# Designing an antibody Fv against a bacterial carboxymuconolactone decarboxylase

Target, carboxymuconolactone decarboxylase: MISTTAAGAIEQGRADERRRRGEDTLAAITGSAGQSVVDALRDLSPELGHWIVDFAYGDVFSRPALSLPTRELTTIAALTALGNAQPQLKVHIEGALNVGCTPEQIVEVIIQMAVYAGFPSALNGISAAREVFERRGVTIAVHP

Starting heavy chain (HC) and light chain (LC), each numbered sequentially: VH: EVKLVESGGDLVKPGGSLKLSCAASGFTFSEYMMSWVRQTPDKRLEWVATIQLDESSTYYPDSVKGRFTISRDNAKNTLYLQIDSLKSEDTAIYFCARLGPGLQSAYWGQGTSVTVSS VL: DIVMTQSPATLSVTPGDRVSLSCRASQTVDDYLHWYQQKSHESPRLLIKFASRLESGIPSRFSGSGSGSDFTLSINSVEPEDVGVYYCQNGFSFPSTFGGGTKLEIK

Folding the sequences together gives this model.
Amino acid sequence: MISTTAAGAIEQGRADERRRRGEDTLAAITGSAGQSVVDALRDLSPELGHWIVDFAYGDVFSRPALSLPTRELTTIAALTALGNAQPQLKVHIEGALNVGCTPEQIVEVIIQMAVYAGFPSALNGISAAREVFERRGVTIAVHP
Amino acid sequence: EVKLVESGGDLVKPGGSLKLSCAASGFTFSEYMMSWVRQTPDKRLEWVATIQLDESSTYYPDSVKGRFTISRDNAKNTLYLQIDSLKSEDTAIYFCARLGPGLQSAYWGQGTSVTVSS
Amino acid sequence: DIVMTQSPATLSVTPGDRVSLSCRASQTVDDYLHWYQQKSHESPRLLIKFASRLESGIPSRFSGSGSGSDFTLSINSVEPEDVGVYYCQNGFSFPSTFGGGTKLEIK
Repeated sequence: MISTTAAGAIEQGRADERRRRGEDTLAAITGSAGQSVVDALRDLSPELGHWIVDFAYGDVFSRPALSLPTRELTTIAALTALGNAQPQLKVHIEGALNVGCTPEQIVEVIIQMAVYAGFPSALNGISAAREVFERRGVTIAVHP
Repeated sequence: EVKLVESGGDLVKPGGSLKLSCAASGFTFSEYMMSWVRQTPDKRLEWVATIQLDESSTYYPDSVKGRFTISRDNAKNTLYLQIDSLKSEDTAIYFCARLGPGLQSAYWGQGTSVTVSS
Repeated sequence: DIVMTQSPATLSVTPGDRVSLSCRASQTVDDYLHWYQQKSHESPRLLIKFASRLESGIPSRFSGSGSGSDFTLSINSVEPEDVGVYYCQNGFSFPSTFGGGTKLEIK
């Protein structure tokens, strides 16, 4: 039980709102997949899971200047370019579909990364997208 | 505040065509996937069309593919369903729905009735 | 298409009863399973999303469980206002599909 001052109660209220905002934003993007990542961290680093919810989703993804579809396409670009984050890339490709990004938009973002991160990163990104699209029953018209 | 109002349902003959409309208000229409769901007289629900934030990606079940066309006008906050080559099994109440994550819908219109009868 | 099978087709209960409605998917839908209630002459109302998350404004007597292909909607103390038809919905893949519904009635 905390013995609260008025300042301490205000600070706890802000922390609670931050957490709730992060949880709501994470669920809106990833359904249960993002929470599964957070849950898997409990044995070695629950703090990293808390920071994912609080900072990534509570502080950053919830900022209103960019819509969630735009944030997901941006995230796919960054993760494709990094080249070493395939599990997170697949989560965000699925998240992009969940918030209304088209399969064509997702593929176009990945293709663009060949220019900046090279063909291996873009090819791995296409492989990640194919896996997610197959799971979700999504098809795309190919335009040479 | 979210409001969806369907219109355009009618009595039509087999082989005919009909265009349904859904007027949306109370939210930023262009930021949401939209769908049409029908309920047949036996109370079964069937998802018949989904459209992403723009018209580039649309989805249909095989039962209506090639006959139904979903479209949207984001400037007018309006969703459409063009129904061609109508069959008696298309008789249903057609609902407009705003989709959330995972294709769930918390917001539905009141429905518009389509009856296909000779 | 993923076929959603609901059972029982009709469930007759007394107010206060604890009830469970079953929904089975023909293949995994992970937790992309949503539950709706439809009262007479109304549009469907979202109750549960992602198998177990209660929608805002829905009474806490409703709960959902399951994952993969077997799902349950539970009402821990049925009230007369709960009469209606309950549908599960696959949100995992296109096309999205609904179960055939379970009609809940009061004896």

Every structure and binding outcome described here is a computational prediction rather than a measurement.

## Variant 1

What does HC Y59Q + LC D31N + LC R53S do to the starting design?

Prediction: The modelled interface deteriorates sharply, and the parent stays. In the parent, HC Tyr59 (CDR-H2) grazes target Pro103 and Val138, and LC Asp31 (CDR-L1) hydrogen-bonds to target Ser32. LC Arg53 (CDR-L2) lies against target Ala27 and bonds to the target's Gly31 backbone, a reach serine probably lacks. The variant has no reliable pose, and no single edit can be blamed.

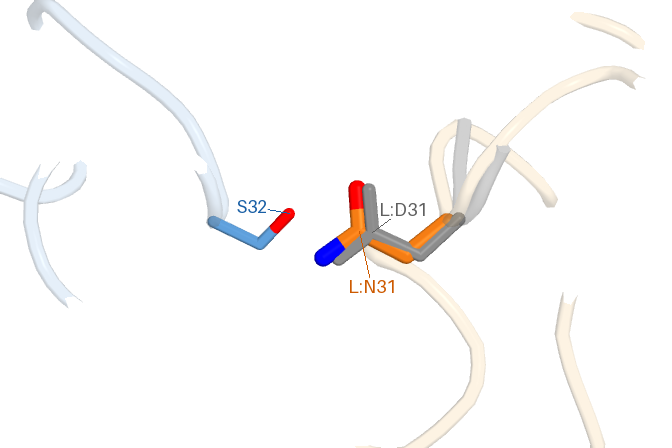
LC D31N near target Ser32, overlaid on the parent's pose, with the old side chain gray, the new one orange and target residues blue. In every panel, a dashed line is a polar contact in that particular model; the text counts only contacts that most of the models share.

## Variant 2

How does CDR-L1 respond to LC D30E + D31L + Y32N?

Prediction: This variant is predicted to bind far more weakly and is dropped. The parent's LC Asp30 forms a salt bridge with target Arg135. LC Tyr32 hydrogen-bonds to target Glu94 and Asn98 while resting against Asn98 and Arg136. No dependable pose emerges. Glutamate keeps the charge, but leucine cannot replace the side-chain bond to target Ser32, and asparagine lacks tyrosine's reach.

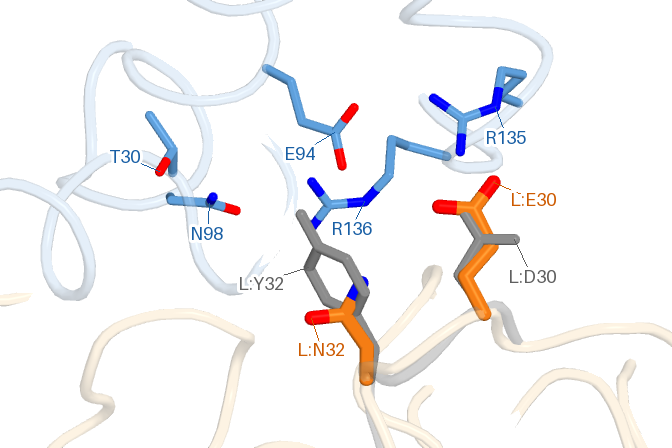
LC Y32N and D30E, overlaid on the parent's pose, near target Glu94, Asn98, Arg135 and Arg136.

## Variant 3

What follows from HC Q52L + HC S57L + LC D31S?

Prediction: The edits are predicted to destabilize the complex severely and are discarded. In the parent's CDR-H2, Gln52 contacts the target's loop at Gly100 and Thr102, while Ser57 touches target Thr102 and hydrogen-bonds to Glu104. Leucine at HC 57 cannot make that bond, although serine at LC 31 could still bond to target Ser32. With the pose uncertain, the cause remains open.

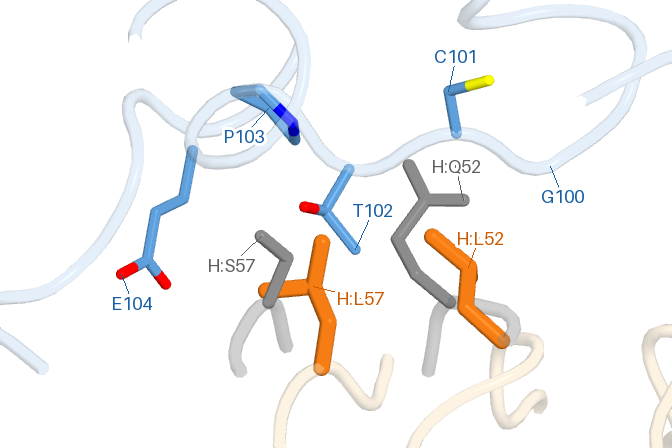
HC Q52L and S57L beside target Gly100, Thr102 and Glu104.

## Variant 4

What happens with HC L53Q alone?

Prediction: Binding is predicted to weaken greatly, so leucine stays. This CDR-H2 residue sits against target Pro69 and Gly100 in the parent. A polar amide may suit that nonpolar contact poorly, though the variant gives no trustworthy pose to check.

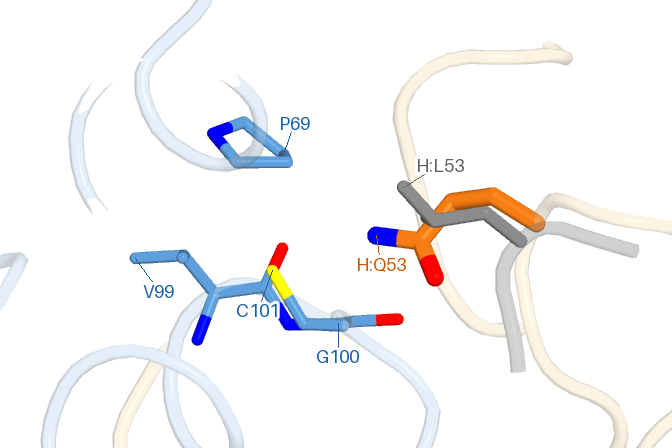
HC L53Q, overlaid on the parent's pose, near target Pro69 and Gly100.

## Variant 5

What is the effect of LC F92Y, in CDR-L3?

Prediction: It is predicted to impair binding severely and is not kept. The parent's LC Phe92 leans on target Arg135 and Arg136, and its backbone hydrogen-bonds to Arg136. Tyrosine adds only a hydroxyl, yet no settled pose results. The contacts do not explain why.

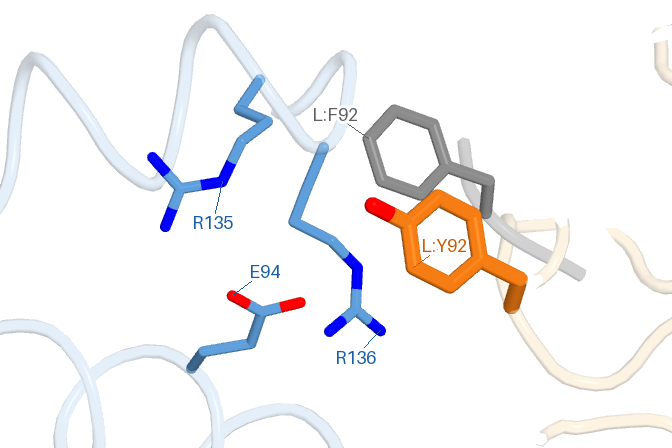
LC F92Y beside target Glu94, Arg135 and Arg136.

## Variant 6

How does LC D30L + Y32V + F92L fare?

Prediction: The modelled interface deteriorates markedly, leaving the parent in place. These edits remove the charge that pairs with target Arg135, the hydroxyl that bonds to target Glu94 and Asn98, and both rings lying against target Arg136. No credible pose remains, suggesting that aliphatic side chains together serve this polar, helical patch poorly.

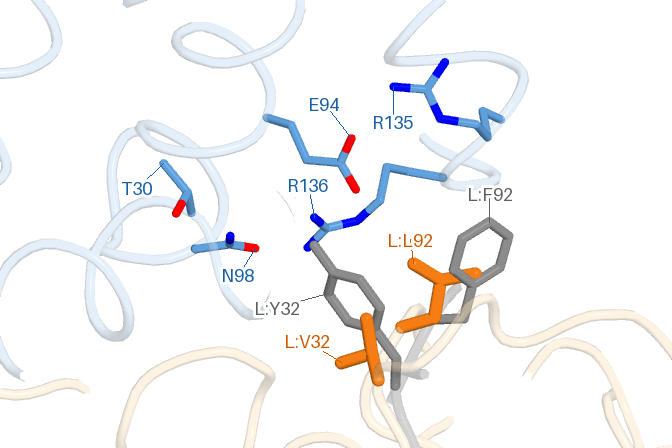
LC F92L and Y32V near target Glu94, Asn98, Arg135 and Arg136.

## Variant 7

What comes of LC S93E, in CDR-L3?

Prediction: The variant is predicted to bind much more weakly and is set aside. LC Ser93 only brushes target Arg136 in the parent. Glutamate might be expected to pair with that arginine, but no reliable pose forms, and the slight original contact does not account for the loss.

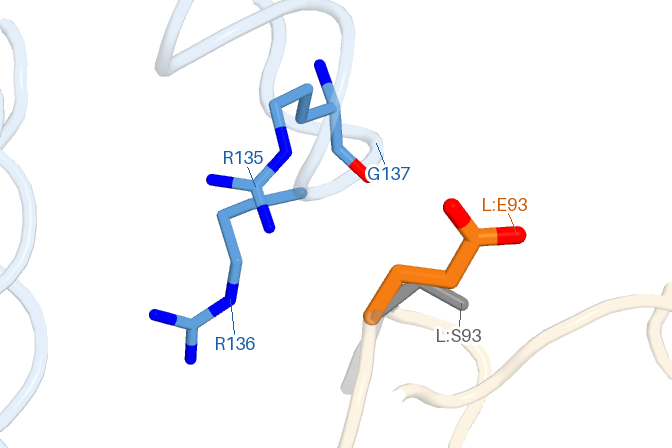
LC S93E, overlaid on the parent's pose, near target Arg135, Arg136 and Gly137.

## Variant 8

What do HC Q52L + LC F92Y do together?

Prediction: Predicted binding is essentially unchanged, and the parent is retained. HC Leu52 keeps the contact with target Thr102 but loses Gly100, while LC Tyr92 reproduces phenylalanine's contacts. HC Leu53 gains a backbone-to-backbone hydrogen bond with target Gly100, and LC Asp30 loses its salt bridge, perhaps an even trade. Tyrosine can evidently fit here, so variant 5 is hard to read as a simple clash.

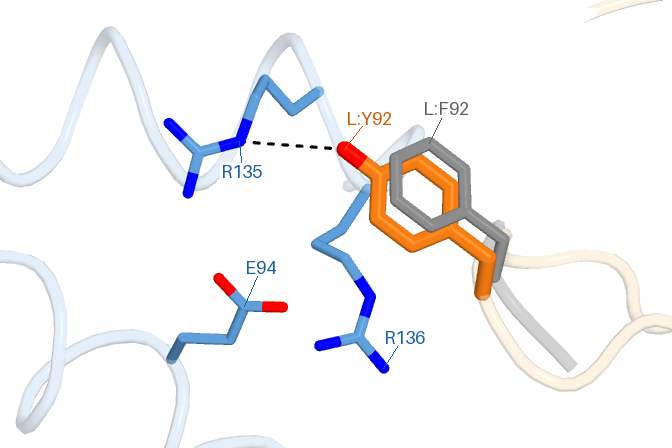
LC F92Y next to target Glu94, Arg135 and Arg136.

## Variant 9

What does LC Y32H change?

Prediction: It is predicted to weaken binding drastically, so tyrosine stays. No pose is assigned with confidence. Histidine is aromatic and polar but shorter, and probably cannot both reach target Glu94 and Asn98 and lie against Arg136 as tyrosine does.

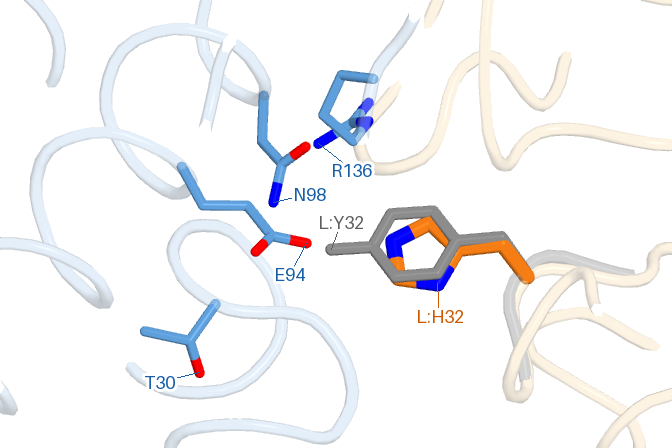
LC Y32H, overlaid on the parent's pose, near target Glu94, Asn98 and Arg136.

## Variant 10

What is the result of HC G102Q + LC D31S + LC F50T?

Prediction: The variant is predicted to bind more tightly and becomes the parent. In CDR-H3, Gly102 hardly reached target Asn98. Gln102 rests against it, forms a backbone-to-backbone hydrogen bond with it, and also bonds to the backbone of target Ala27 and Ala28. An amide suits such exposed helical backbone groups.

LC Ser31 keeps the hydrogen bond to target Ser32 and adds one to its backbone. In CDR-L2, Thr50 only skims target Gly31, which phenylalanine pressed against. HC Tyr59 gains packing on target Val138, and LC Tyr32 on target Glu94. The new hydrogen bonds plausibly drive the gain, but no edit is isolated.

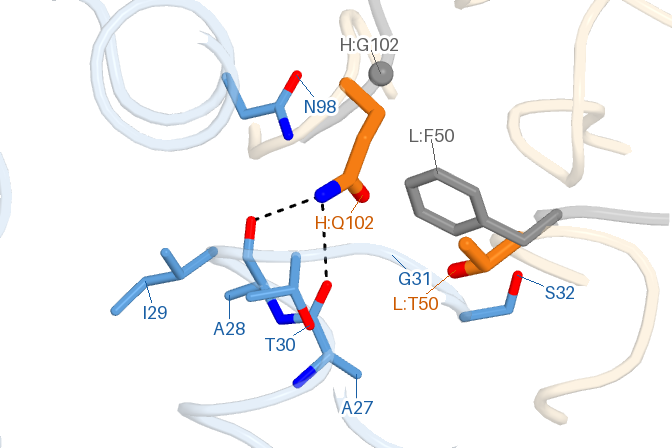
HC G102Q and LC F50T near target Ala27, Ala28, Gly31 and Asn98.

## Variant 11

Where does HC Q52H + LC F94M lead?

Prediction: The modelled interface improves, and both edits carry forward. HC His52 keeps glutamine's contact with target Thr102 and adds a hydrogen bond to the Gly100 backbone. In CDR-L3, Met94 makes no lasting contact, whereas Phe94 touched target Val138 and bonded through its backbone to Arg136.

LC Arg53 gains contact with target Glu23, while HC Leu53, Ser57 and Tyr59 lose their packing on target Pro69, Thr102 and Val138, respectively. The histidine bond may outweigh these losses, though the edits' effects are not separated.

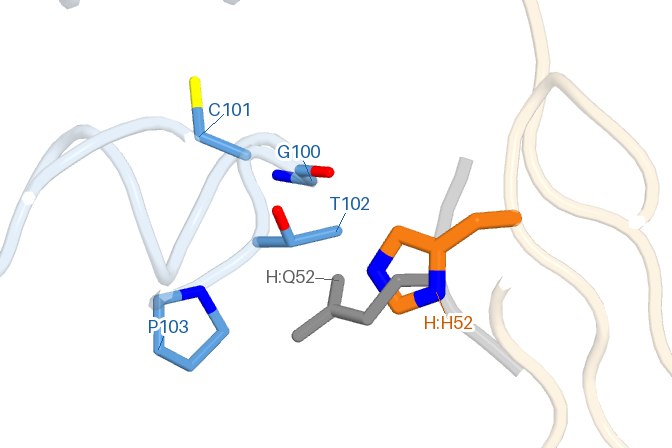
HC Q52H beside target Gly100, Cys101 and Thr102.

## Variant 12

What happens under LC Y32R + R53K?

Prediction: The pair is predicted to destabilize the complex strongly and is dropped, with no dependable pose. The parent's LC Tyr32 bonds to target Glu94 and Asn98 and also touches Gly31 and Arg136. Arginine here would bring positive charge near Arg136. LC Arg53 lies along target Glu23 and Ala27 and forms a salt bridge with Asp24, a geometry lysine may not reproduce. Either edit could be responsible.

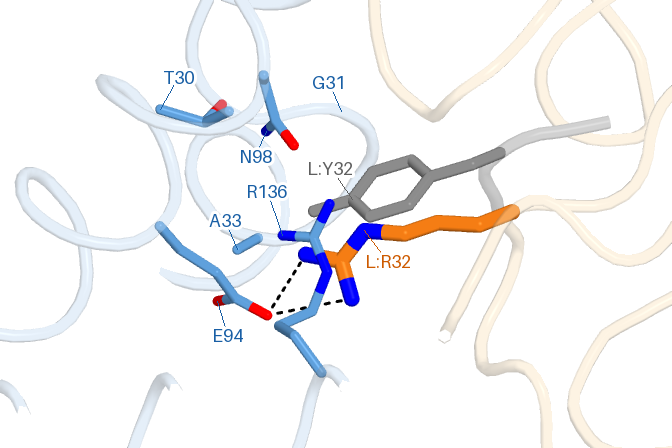
LC Y32R near target Gly31, Glu94, Asn98 and Arg136.

## Variant 13

How does LC S31L affect the complex?

Prediction: Leucine is predicted to impair binding greatly, so serine stays. It touches target Ser32 but loses serine's hydrogen bonds to that residue, the likely cause. LC Thr50 and Arg53 also lose packing on target Gly31 and Ala27. New contacts, from HC Gln102 to target Ala28 and a hydrogen bond from LC Asp30 to target Ser32, apparently do not compensate.

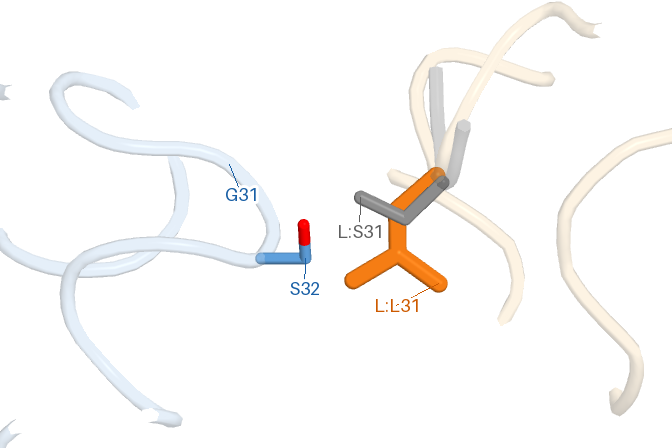
LC S31L beside target Gly31 and Ser32.

## Variant 14

What does HC L53Q do in the current parent?

Prediction: This time it is predicted to strengthen binding, and it is kept. HC Leu53 no longer has a steady target contact, and Gln53 just grazes target Gly100, too little to explain the gain. Unlike in variant 4, there is no leucine packing to lose, and a polar side chain may better suit a position that is probably now exposed.

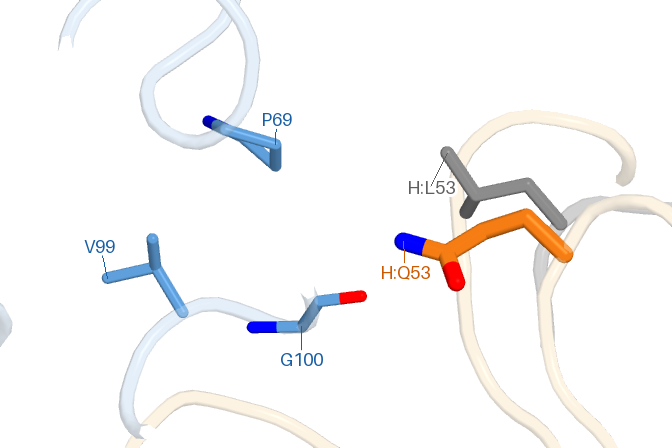
HC L53Q near target Pro69, Val99 and Gly100.

## Variant 15

What is the outcome of HC H52R?

Prediction: The variant is predicted to bind more weakly, and histidine stays. Arginine likewise bonds to the target's Gly100 backbone and contacts Thr102, so the contacts do not explain the difference. Its flexibility or charge may carry a cost.

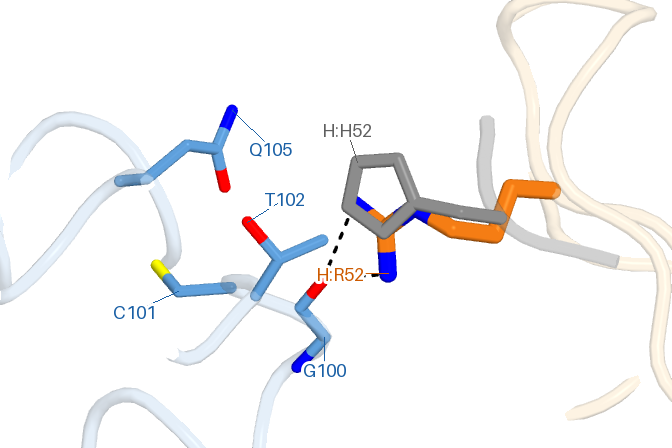
HC H52R beside target Gly100, Thr102 and Gln105.

## What does this target want from a binder?

The best design is variant 14, carrying HC Q52H + L53Q + G102Q and LC D31S + F50T + F94M. It is predicted to bind far more tightly than the start, with moderate confidence in the modelled interface.

Final sequences: VH: EVKLVESGGDLVKPGGSLKLSCAASGFTFSEYMMSWVRQTPDKRLEWVATIHQDESSTYYPDSVKGRFTISRDNAKNTLYLQIDSLKSEDTAIYFCARLGPQLQSAYWGQGTSVTVSS VL: DIVMTQSPATLSVTPGDRVSLSCRASQTVDSYLHWYQQKSHESPRLLIKTASRLESGIPSRFSGSGSGSDFTLSINSVEPEDVGVYYCQNGFSMPSTFGGGTKLEIK

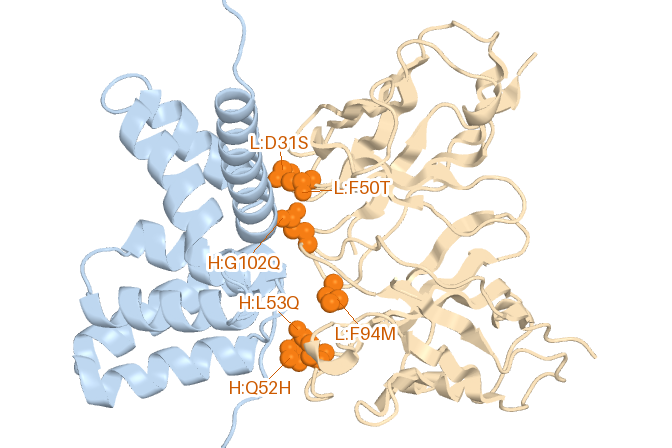
The final complex, with the target pale blue, the binder pale orange and side chains that differ from the start as orange spheres.

The predictions favor hydrogen bonds to the target's backbone: glutamine at HC 102 for Ala27 and Ala28, histidine at HC 52 for Gly100, and a small hydroxyl side chain at LC 31 for Ser32. Each arrived alongside other edits, but single replacements support the last two. HC Pro101 adds nonpolar contact with target Ala28.

They also favor keeping tyrosine at LC 32 for target Glu94 and Asn98, and an aromatic ring at LC 92 against target Arg136. LC Arg53 complements target Asp24, and LC Asp30 pairs with target Arg135, although it sits near the like charge of target Glu94.

The models disfavor replacing LC Tyr32, leucine at LC 31, arginine at HC 52 and, in the starting design, glutamate at LC 93. At HC 53 the preference depends on context: leucine while it packs against the target, glutamine once that contact is gone.